A nanobody against an ACT domain-containing protein

The target, from Actinomycetota and possibly one domain of a longer protein: MPVQQLTVFLENQTGRLAEVTRILKEADINLKGFSTTEARDYGILRLIVSNTETARMKLKEAGFTTHIADAICIKVEDKPGELYKILELLAGEKINIDYIYVIADTRLVLSVSDIEKTESILKKNGAALC

The starting nanobody: DVQLVESGGGLVQAGGSLRVSCAASGRTSDIVLTGWFRQAPGKEREFVAAIFPANDYSYYADSVKGRFTISRDSAKNTVYLQMNSLKPEDTAVYYCAAVAVSTSSNNNGEKITTYWGQGTQVTVSS

Modelled complex:
């Protein structure tokens, strides 16, 4: 099953990022992981949270632009070469990975060109899906 | 996809005013930010102004602050740049840019894309 990722577009990264975390705290939403990317004139915050739709609604009420998309979540054992094996497998199947980031408990979130195909390949090859 | 078309450029005397427009078509609901950039001959493209449609927050480069105003008309999917107190150094091709986010089918995840218009020439004579 893919996980839901909540993306938030930030006008002023420092002040608005703190506001995002406050809103999540006040809504009792657990932050399982995040990634930030700075574009020239705005910020991109990607979140994995305990309740994606509630987080989206609260952030929208506060004036943030948000987006929900599916992403692949895998658990990778903390051993040499485990991530390489997965990435090489996906490359061999011509799956494009747009971005990847780490979240809690040695899990990885991957944005891929073909979610359904990627899930099938990973399952067939015994990868641990979240 | 999003298409952007700028209009309203032209020749104006120093101290004058001009308004340029950026009309968006296609998947305009995907747009999260629209802005203006400009490029003078022999120089790098530089940021001018931007507006977030979700909350109308706008911001400006220091060089134009107080003289230029960005605004939008959601009914027309159009963003405007009102340029007042124009100076010869404002001479440039003005480009509209839109940052859009899309969600593909089960086969694709999130994609963030910047779309550019073809530009409109603004010339400020001394």
């Amino acid at each position: 099953m893919p996980v839901q990722q909540l993306t938030v577009f930030l006008e002023n990264q420092t002040g608005r990022l703190a506001e995002v975390t406050r809103i999540l705290k006040e809504a009792d939403i657990n932050l399982k992981g995040f990634s930030t990317t700075e574009a020239r004139d705005y910020g991109i915050l990607r979140l994995i949270v305990s309740n994606t739709e509630t987080a989206r609604m609260k952030l929208k009420e506060a004036g943030f632009t948000t987006h929900i998309a599916d992403a692949i979540c895998i658990k990778v054992e903390d051993k040499p070469g485990e991530l390489y094996k997965i990435l090489e497998l996906l490359a061999g199947e011509k799956i494009n990975i747009d971005y990847i980031y780490v979240i809690a408990d040695t899990r990885l979130v991957l944005s891929v060109s073909d979610i359904e195909k990627t899930e099938s390949i990973l399952k067939k090859n015994g990868a641990a899906l979240c | 996809d999003v298409q952007l078309v700028e209009s309203g450029g032209g020749l104006v005397q120093a101290g004058g005013s001009l308004r340029v427009s950026c009309a968006a078509s296609g998947r305009t609901s995907d747009i999260v930010l629209t802005g203006w950039f400009r490029q003078a001959p022999g120089k790098e493209r530089e940021f001018v102004a931007a507006i977030f449609p979700a909350n109308d927050y706008s911001y400006y480069a220091d060089s134009v602050k107080g003289r230029f105003t960005i605004s939008r008309d959601s009914a027309k999917n159009t963003v405007y740049l009102q340029m007042n107190s124009l100076k010869p150094e404002d001479t440039a091709v003005y480009y509209c840019a839109a940052v859009a986010v899309s969600t593909s089918s089960n086969n694709n995840g999130e994609k963030i894309t910047t779309y550019w218009g073809q530009g409109t020439q603004v010339t400020v004579s001394s």

The site is a stretch of the target's β-sheet with neighbouring loops and helices. Target Phe9 and Ile44 offer nonpolar surface, alongside polar Thr7, Arg46 and His67. Nearby loops present Glu11, Asp41 and Tyr42, while Asp70 and the segment from Ser113 to Glu119 form an acidic flank. The nanobody meets this site with all three CDR loops and part of its framework. Both chains are numbered sequentially, without an antibody numbering scheme.

All structures and outcomes here are computed rather than measured, and real binding may differ. Each trial alters the nanobody and is compared with the reference, the best design up to that point.

Trial 1. Thr103 to Tyr changes a CDR3 residue that hydrogen-bonds to target His67. The modelled interface deteriorates sharply, and the nanobody can no longer be placed with confidence. Tyrosine keeps a hydroxyl but holds it much farther from the backbone, so it probably cannot reproduce threonine's short-range bond.

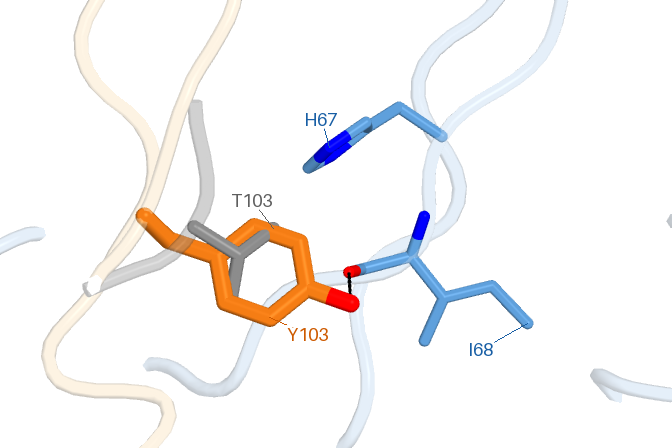
Thr103 to Tyr near target His67 and Ile68, with the old side chain gray, the new one orange and target residues blue. Here and below, any dashes link polar atoms that lie close in one sampled model; the description keeps to bonds found in a majority of the models.

Trial 2. Val101 to Leu lengthens a CDR3 side chain that rests against target Phe9 and His67. This is expected to reduce affinity greatly, and no reliable complex emerges. Both residues are hydrophobic, which suggests that the space beside the two rings is selective for size and shape.

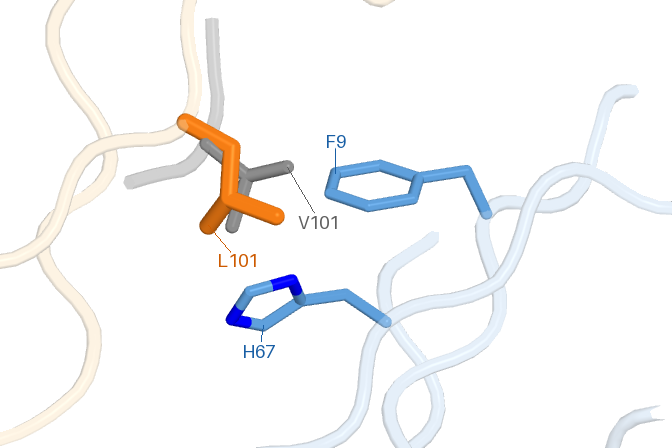
Val101 to Leu, with target Phe9 and His67.

Trial 3. Asn108 to Lys adds a positive charge in CDR3, where the asparagine only grazes target Ile115. Computed binding is essentially unchanged, and the reference stays. The lysine lies against target Asp70 and their backbones form a hydrogen bond, but the opposite charges make no salt bridge.

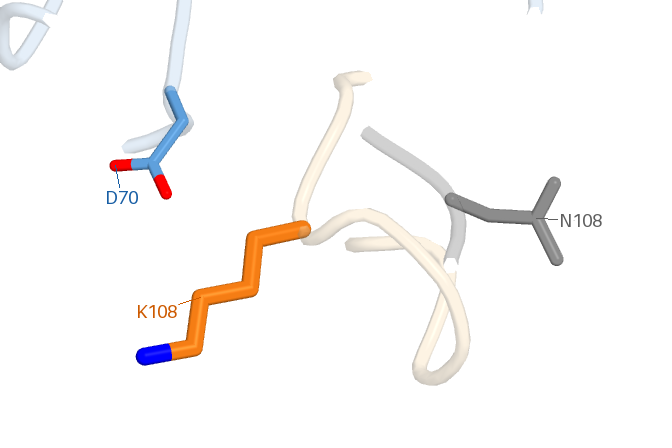
Asn108 to Lys beside target Asp70, with the old nanobody laid onto the new pose.

Trial 4. Phe52 to Trp in CDR2 is combined with Gly109 to Asp and Glu110 to Leu in CDR3. On the target, Phe52 lies against Leu10 and Glu11, Gly109 brushes Asp70 and Ile115, and Glu110 hydrogen-bonds to Thr7 and His67 and forms a salt bridge with Arg46. The set is predicted to destabilize the complex severely, leaving its arrangement uncertain. Lost polar bonds, a bulkier ring and a new acid near target Asp70 are all plausible causes that this trial cannot separate.

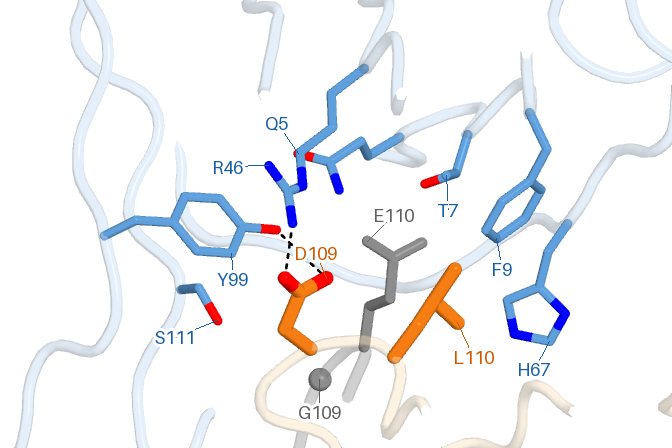
Glu110 to Leu and Gly109 to Asp, with target residues including Thr7, Arg46 and His67.

Trial 5. Asn107 to Ile replaces a CDR3 amide that lightly skirts target residues Val112 to Ile115. Computed binding goes down. The isoleucine settles against target Ser113 and Asp114, and nanobody Glu110 gains contact with target Ala69. Added contact need not be favorable: a branched hydrocarbon may be a poor neighbour for these polar residues.

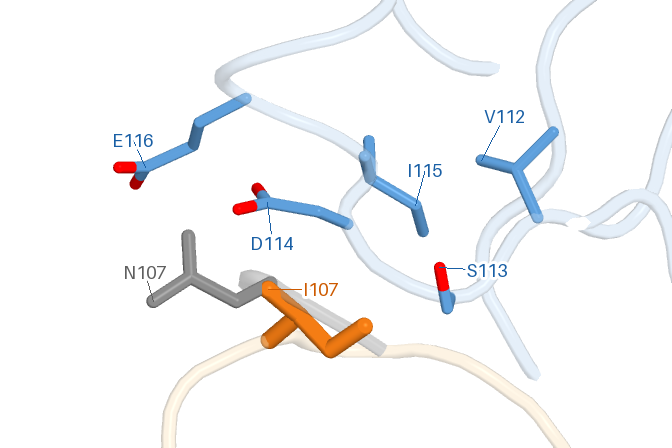
Asn107 to Ile, alongside target Val112 through Glu116.

Trial 6. Phe52 to Lys puts a flexible, charged chain in place of the ring that meets target Leu10 and Glu11. The substitution is expected to hurt badly, and the prediction yields no dependable binding geometry. Any attraction to the glutamate apparently cannot make up for losing a broad, flat packing surface.

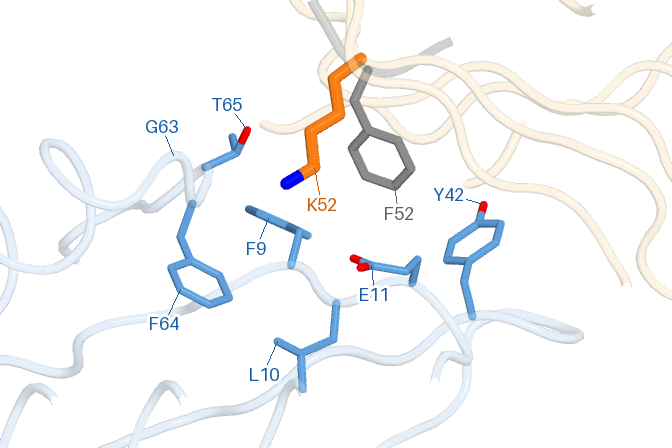
Phe52 to Lys, with target residues including Phe9, Leu10, Glu11 and Tyr42.

Trial 7. Leu33 to Ala, Phe52 to Leu and Ser102 to Glu alter all three loops. Leu33 in CDR1 contacts target Tyr42, Phe52 contacts target Leu10 and Glu11, and Ser102 in CDR3 just reaches target His67. The modelled interface deteriorates greatly, with no trustworthy placement of the nanobody. Shrinking two packing residues could be responsible, though the new charge may also contribute.

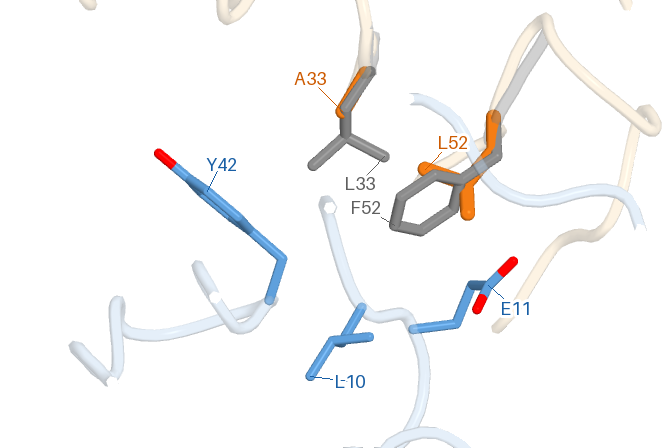
Phe52 to Leu and Leu33 to Ala near target Leu10, Glu11 and Tyr42, with the variant laid onto the reference pose.

Trial 8. Phe52 to Leu is now made alone, again at the contact with target Leu10 and Glu11. Computed binding goes down steeply, and the docking is again uncertain. This substitution would thus suffice to account for trial 7. Since neither lysine nor leucine stands in for phenylalanine, the position seems to need the ring's shape as well as its hydrophobicity.

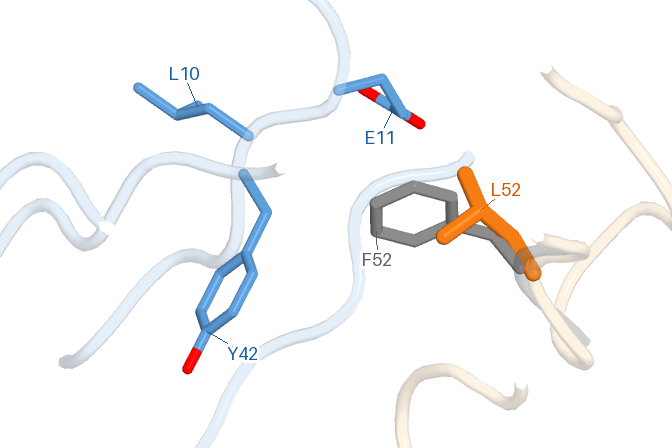
Phe52 to Leu near target Leu10, Glu11 and Tyr42, with the variant laid onto the reference pose.

Trial 9. Tyr57 to Asp exchanges a CDR2 ring lying against target Glu11 for a short acid. A large reduction in affinity is expected, and no convincing pose is found. The likely cost is twofold: the ring's packing disappears, and one carboxylate is brought near another.

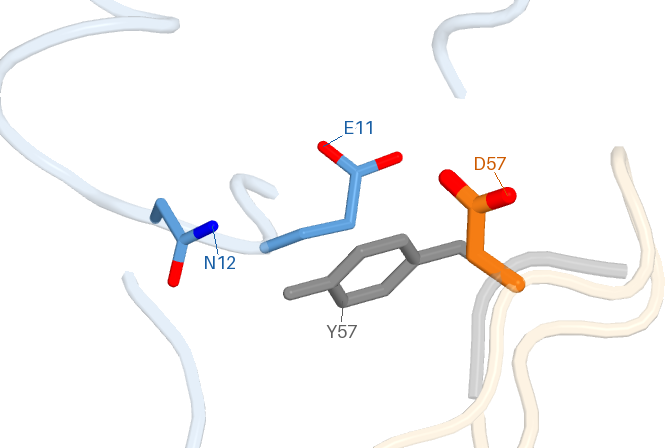
Tyr57 to Asp near target Glu11 and Asn12, with the variant laid onto the reference pose.

Trial 10. Glu110 to Met removes the CDR3 carboxylate that bonds to target Thr7, His67 and Arg46. This is predicted to destabilize the complex greatly, and the nanobody's position becomes unclear. Methionine has a similar reach but no charge and little capacity for hydrogen bonding, so the polar network appears to be what matters. The same loss may have contributed in trial 4.

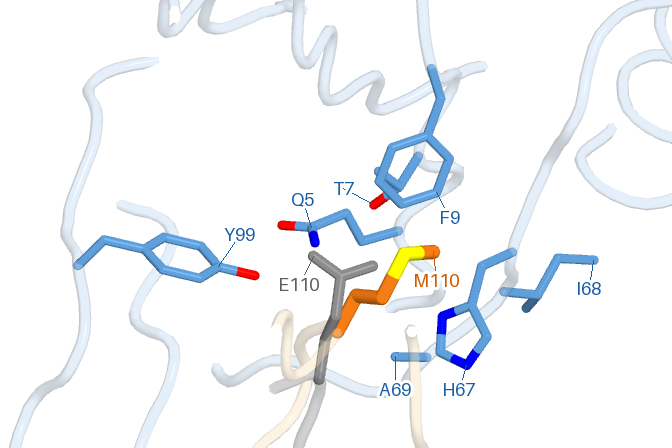
Glu110 to Met near target Thr7, Phe9 and His67, with the variant laid onto the reference pose.

Trial 11. Asn106 to Met changes a CDR3 residue with no lasting target contact. The modelled interface is about as good as before, and the reference is retained. Methionine also stays clear of the target, which probably explains the indifference. Elsewhere, nanobody Glu110 gains a hydrogen bond to target Tyr99, while nanobody Asn55 loses one to the backbone of target Gly63.

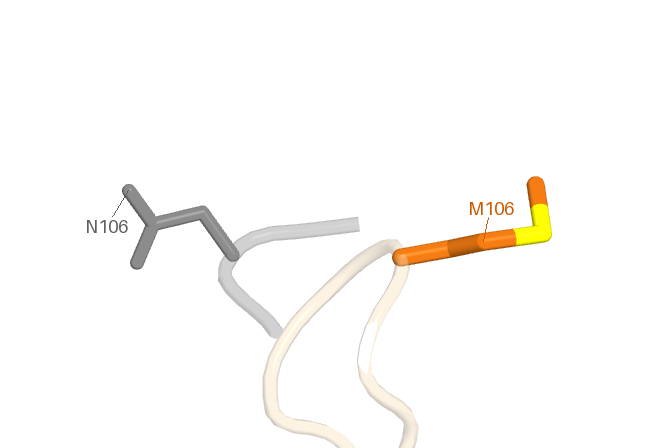
Asn106 to Met, with the old nanobody laid onto the new pose and no target residue close enough to draw.

Trial 12. Val101 to Gln introduces an amide at the contact with target Phe9 and His67. It is expected to hurt considerably, and the model cannot settle on a bound arrangement. A longer side chain has now fared poorly here in both polar and nonpolar form, pointing to a preference for valine's compact shape.

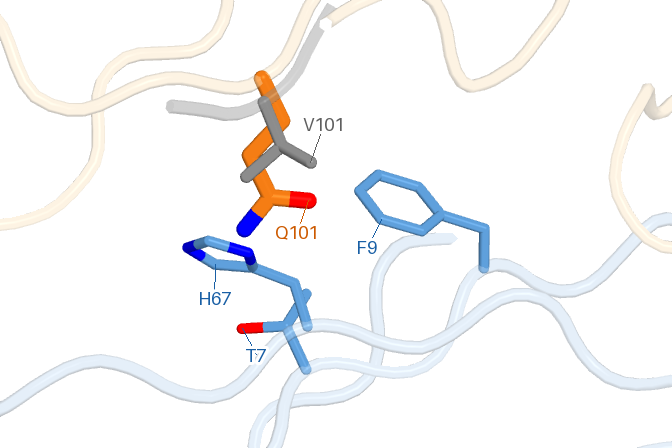
Val101 to Gln, with target Thr7, Phe9 and His67.

Trial 13. Asn107 to Gln extends by one methylene the amide that skirts target Val112 to Ile115. The modelled interface improves, and this design becomes the reference. Glutamine only brushes target Ile115 and Glu116, so direct contacts do not explain the gain. Together with trial 5, it suggests that this edge suits a flexible polar residue better than a branched hydrophobic one.

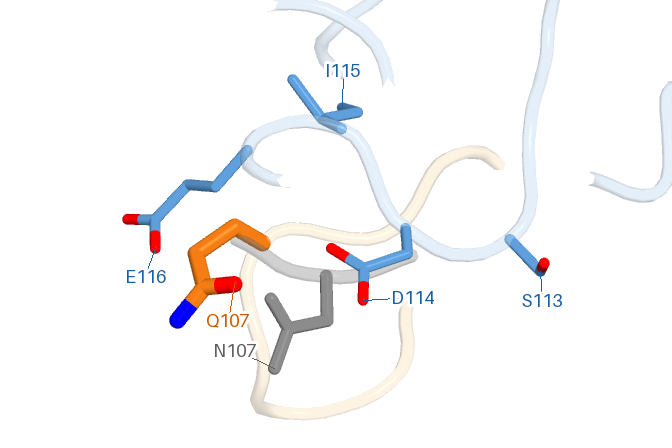
Asn107 to Gln, beside target Ser113 through Glu116.

Trial 14. Leu33 to Arg places a charge in CDR1, where leucine leans on target Tyr42. The substitution is expected to enhance affinity and joins Gln107 in the reference. Arginine keeps the tyrosine contact and adds a salt bridge to target Asp41, so its long stem and charged tip probably serve both neighbours at once. Surrounding contacts shift too. Nanobody Phe52, Asn55 and Tyr57 gain interactions with target Tyr42, Glu11 and Gln13, respectively. Nanobody Phe37 leaves target Asp41, while target Glu11 loses a hydrogen bond from nanobody Tyr57 and contact with nanobody Tyr59.

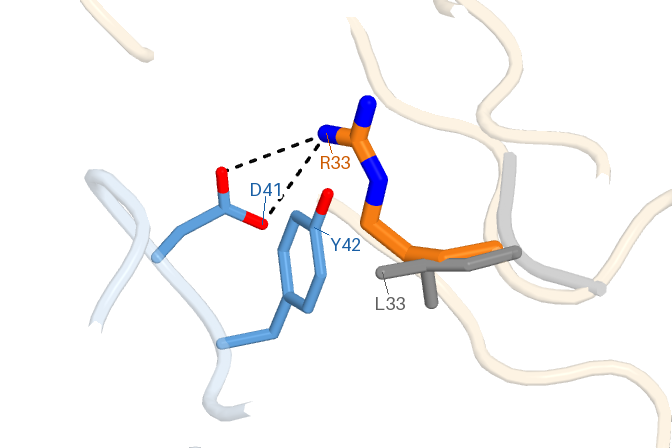
Leu33 to Arg, with target Asp41 and Tyr42.

Trial 15. Thr103 to Asn, Asn106 to Asp and Asn108 to Arg are made together in CDR3. In the current reference, Thr103 hydrogen-bonds to target His67, Asn106 grazes target Ser113, and Asn108 lies against target Asp70 with a hydrogen bond between their backbones. The trio is predicted to stabilize the complex, and all three are carried forward. Asn103 preserves the bond to His67. Asp106 hydrogen-bonds to the backbone of target Ile115, though it sits near the like charge of target Asp114. Arg108 keeps the backbone bond, contacts Ile115 and forms salt bridges with target Asp70 and Glu119. Nanobody Glu110 loses a hydrogen bond to target Gln5. The salt bridges are an appealing explanation, but no substitution is isolated, and lysine at 108 was neutral in trial 3.

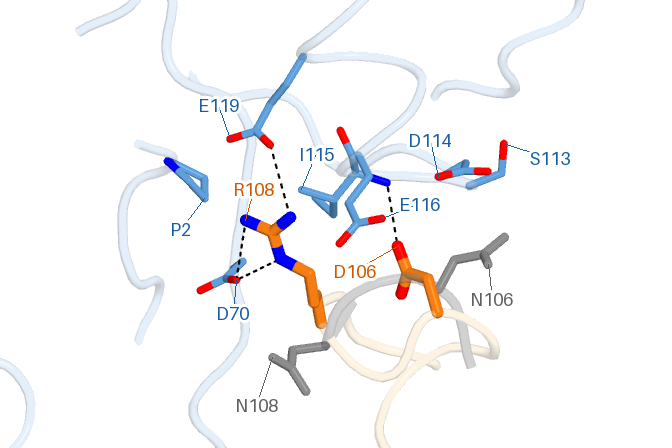
Asn108 to Arg and Asn106 to Asp, with target residues including Asp70, Asp114, Ile115 and Glu119.

Trial 16. Arg33 to Ile in CDR1 accompanies Ala54 to Gly in CDR2 and Val99 to Arg in CDR3. Arg33 pairs with target Asp41, both it and Val99 contact target Tyr42, and Ala54 lightly meets target Gly63 and Thr65. Computed binding goes down, so the reference stands. Ile33 and Arg99 both touch Tyr42, Arg99 takes over the salt bridge to Asp41, and Gly54 has no persistent contact. The surrounding shifts of trial 14 are reversed. The bridge may work better from position 33, although the glycine or the loss of valine could also be responsible.

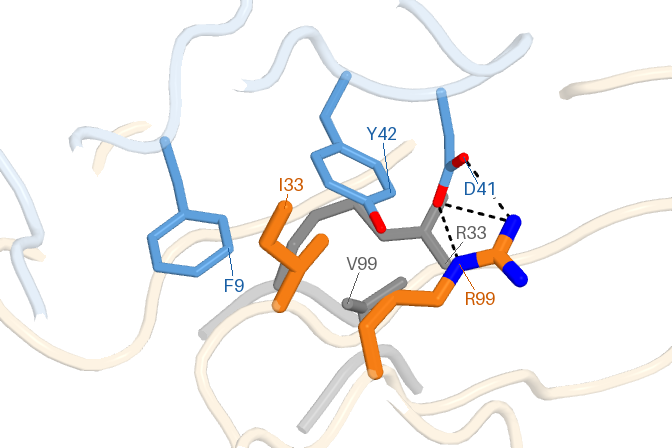
Arg33 to Ile and Val99 to Arg, with target Phe9, Asp41 and Tyr42.

Trial 17. Asn55 to Ser in CDR2 is combined with Asp106 to Arg and Gln107 to Gly in CDR3. Asn55 hydrogen-bonds to target Glu11 and the backbone of Gly63, Asp106 bonds to the backbone of target Ile115 near Asp114, and Gln107 now has no stable contact. Computed binding stays about level, and the set is not adopted. Ser55 keeps only the Glu11 bond, Arg106 trades the backbone bond for a salt bridge with target Glu116, and Gly107 remains out of contact. Nanobody Glu110 loses target His67 but bonds to target Gln5 and Tyr99, while the backbone of nanobody Ser102 picks up His67. Gains and losses may simply cancel.

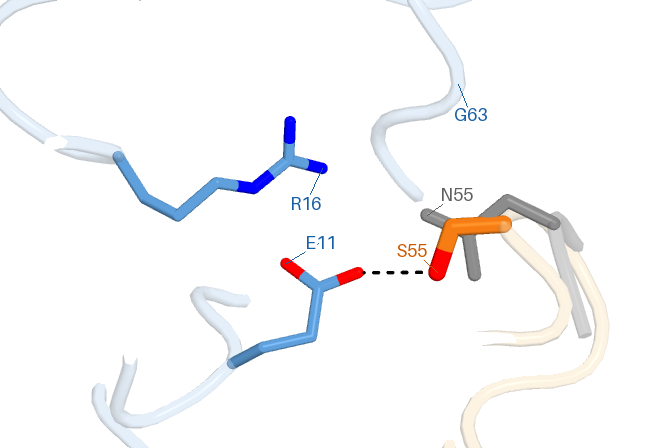
Asn55 to Ser, with target Glu11, Arg16 and Gly63.

The best design is the one from trial 15, which differs from the start by Leu33 to Arg, Thr103 to Asn, Asn106 to Asp, Asn107 to Gln and Asn108 to Arg. Its interface is modelled with confidence, and its predicted binding is far better than that of the starting nanobody.

Its sequence: DVQLVESGGGLVQAGGSLRVSCAASGRTSDIVRTGWFRQAPGKEREFVAAIFPANDYSYYADSVKGRFTISRDSAKNTVYLQMNSLKPEDTAVYYCAAVAVSNSSDQRGEKITTYWGQGTQVTVSS

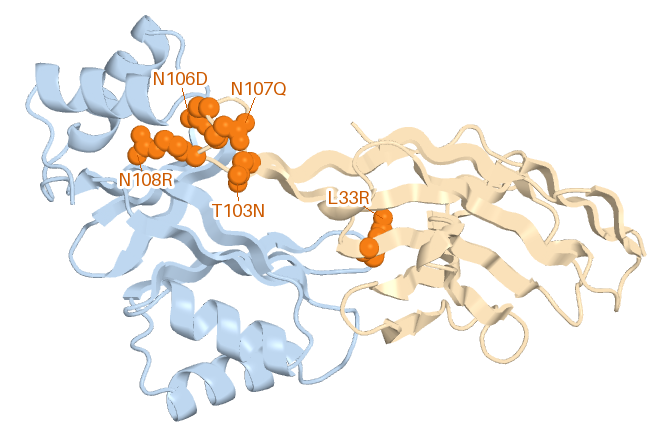
The whole final complex, with the target pale blue, the nanobody pale orange and the side chains that differ from the start as orange spheres.

For this target, the predictions favor a closely fitted centre. The nanobody's Phe52 supplies a ring against target Phe9, Leu10, Glu11 and Tyr42, and its Tyr57 supplies another beside target Glu11. Compact Val101 fits against target Phe9 and His67, a small polar residue at 103 bonds to that histidine, and the carboxylate of Glu110 engages target Thr7, His67 and Arg46. Nanobody Val32, Phe47, Tyr59 and Ile112 also line the interface but were never varied.

Around that centre, the predictions favor arginine at nanobody position 33, reaching target Asp41 and Tyr42, and glutamine at 107. Arginine at 108 complements target Asp70 and Glu119, though it is supported only as part of a combination, and position 106 appears tolerant. They disfavor giving up the ring at 52 or 57, lengthening 101, putting a bulky ring at 103, removing the acid at 110, and placing a branched hydrophobic side chain at 107.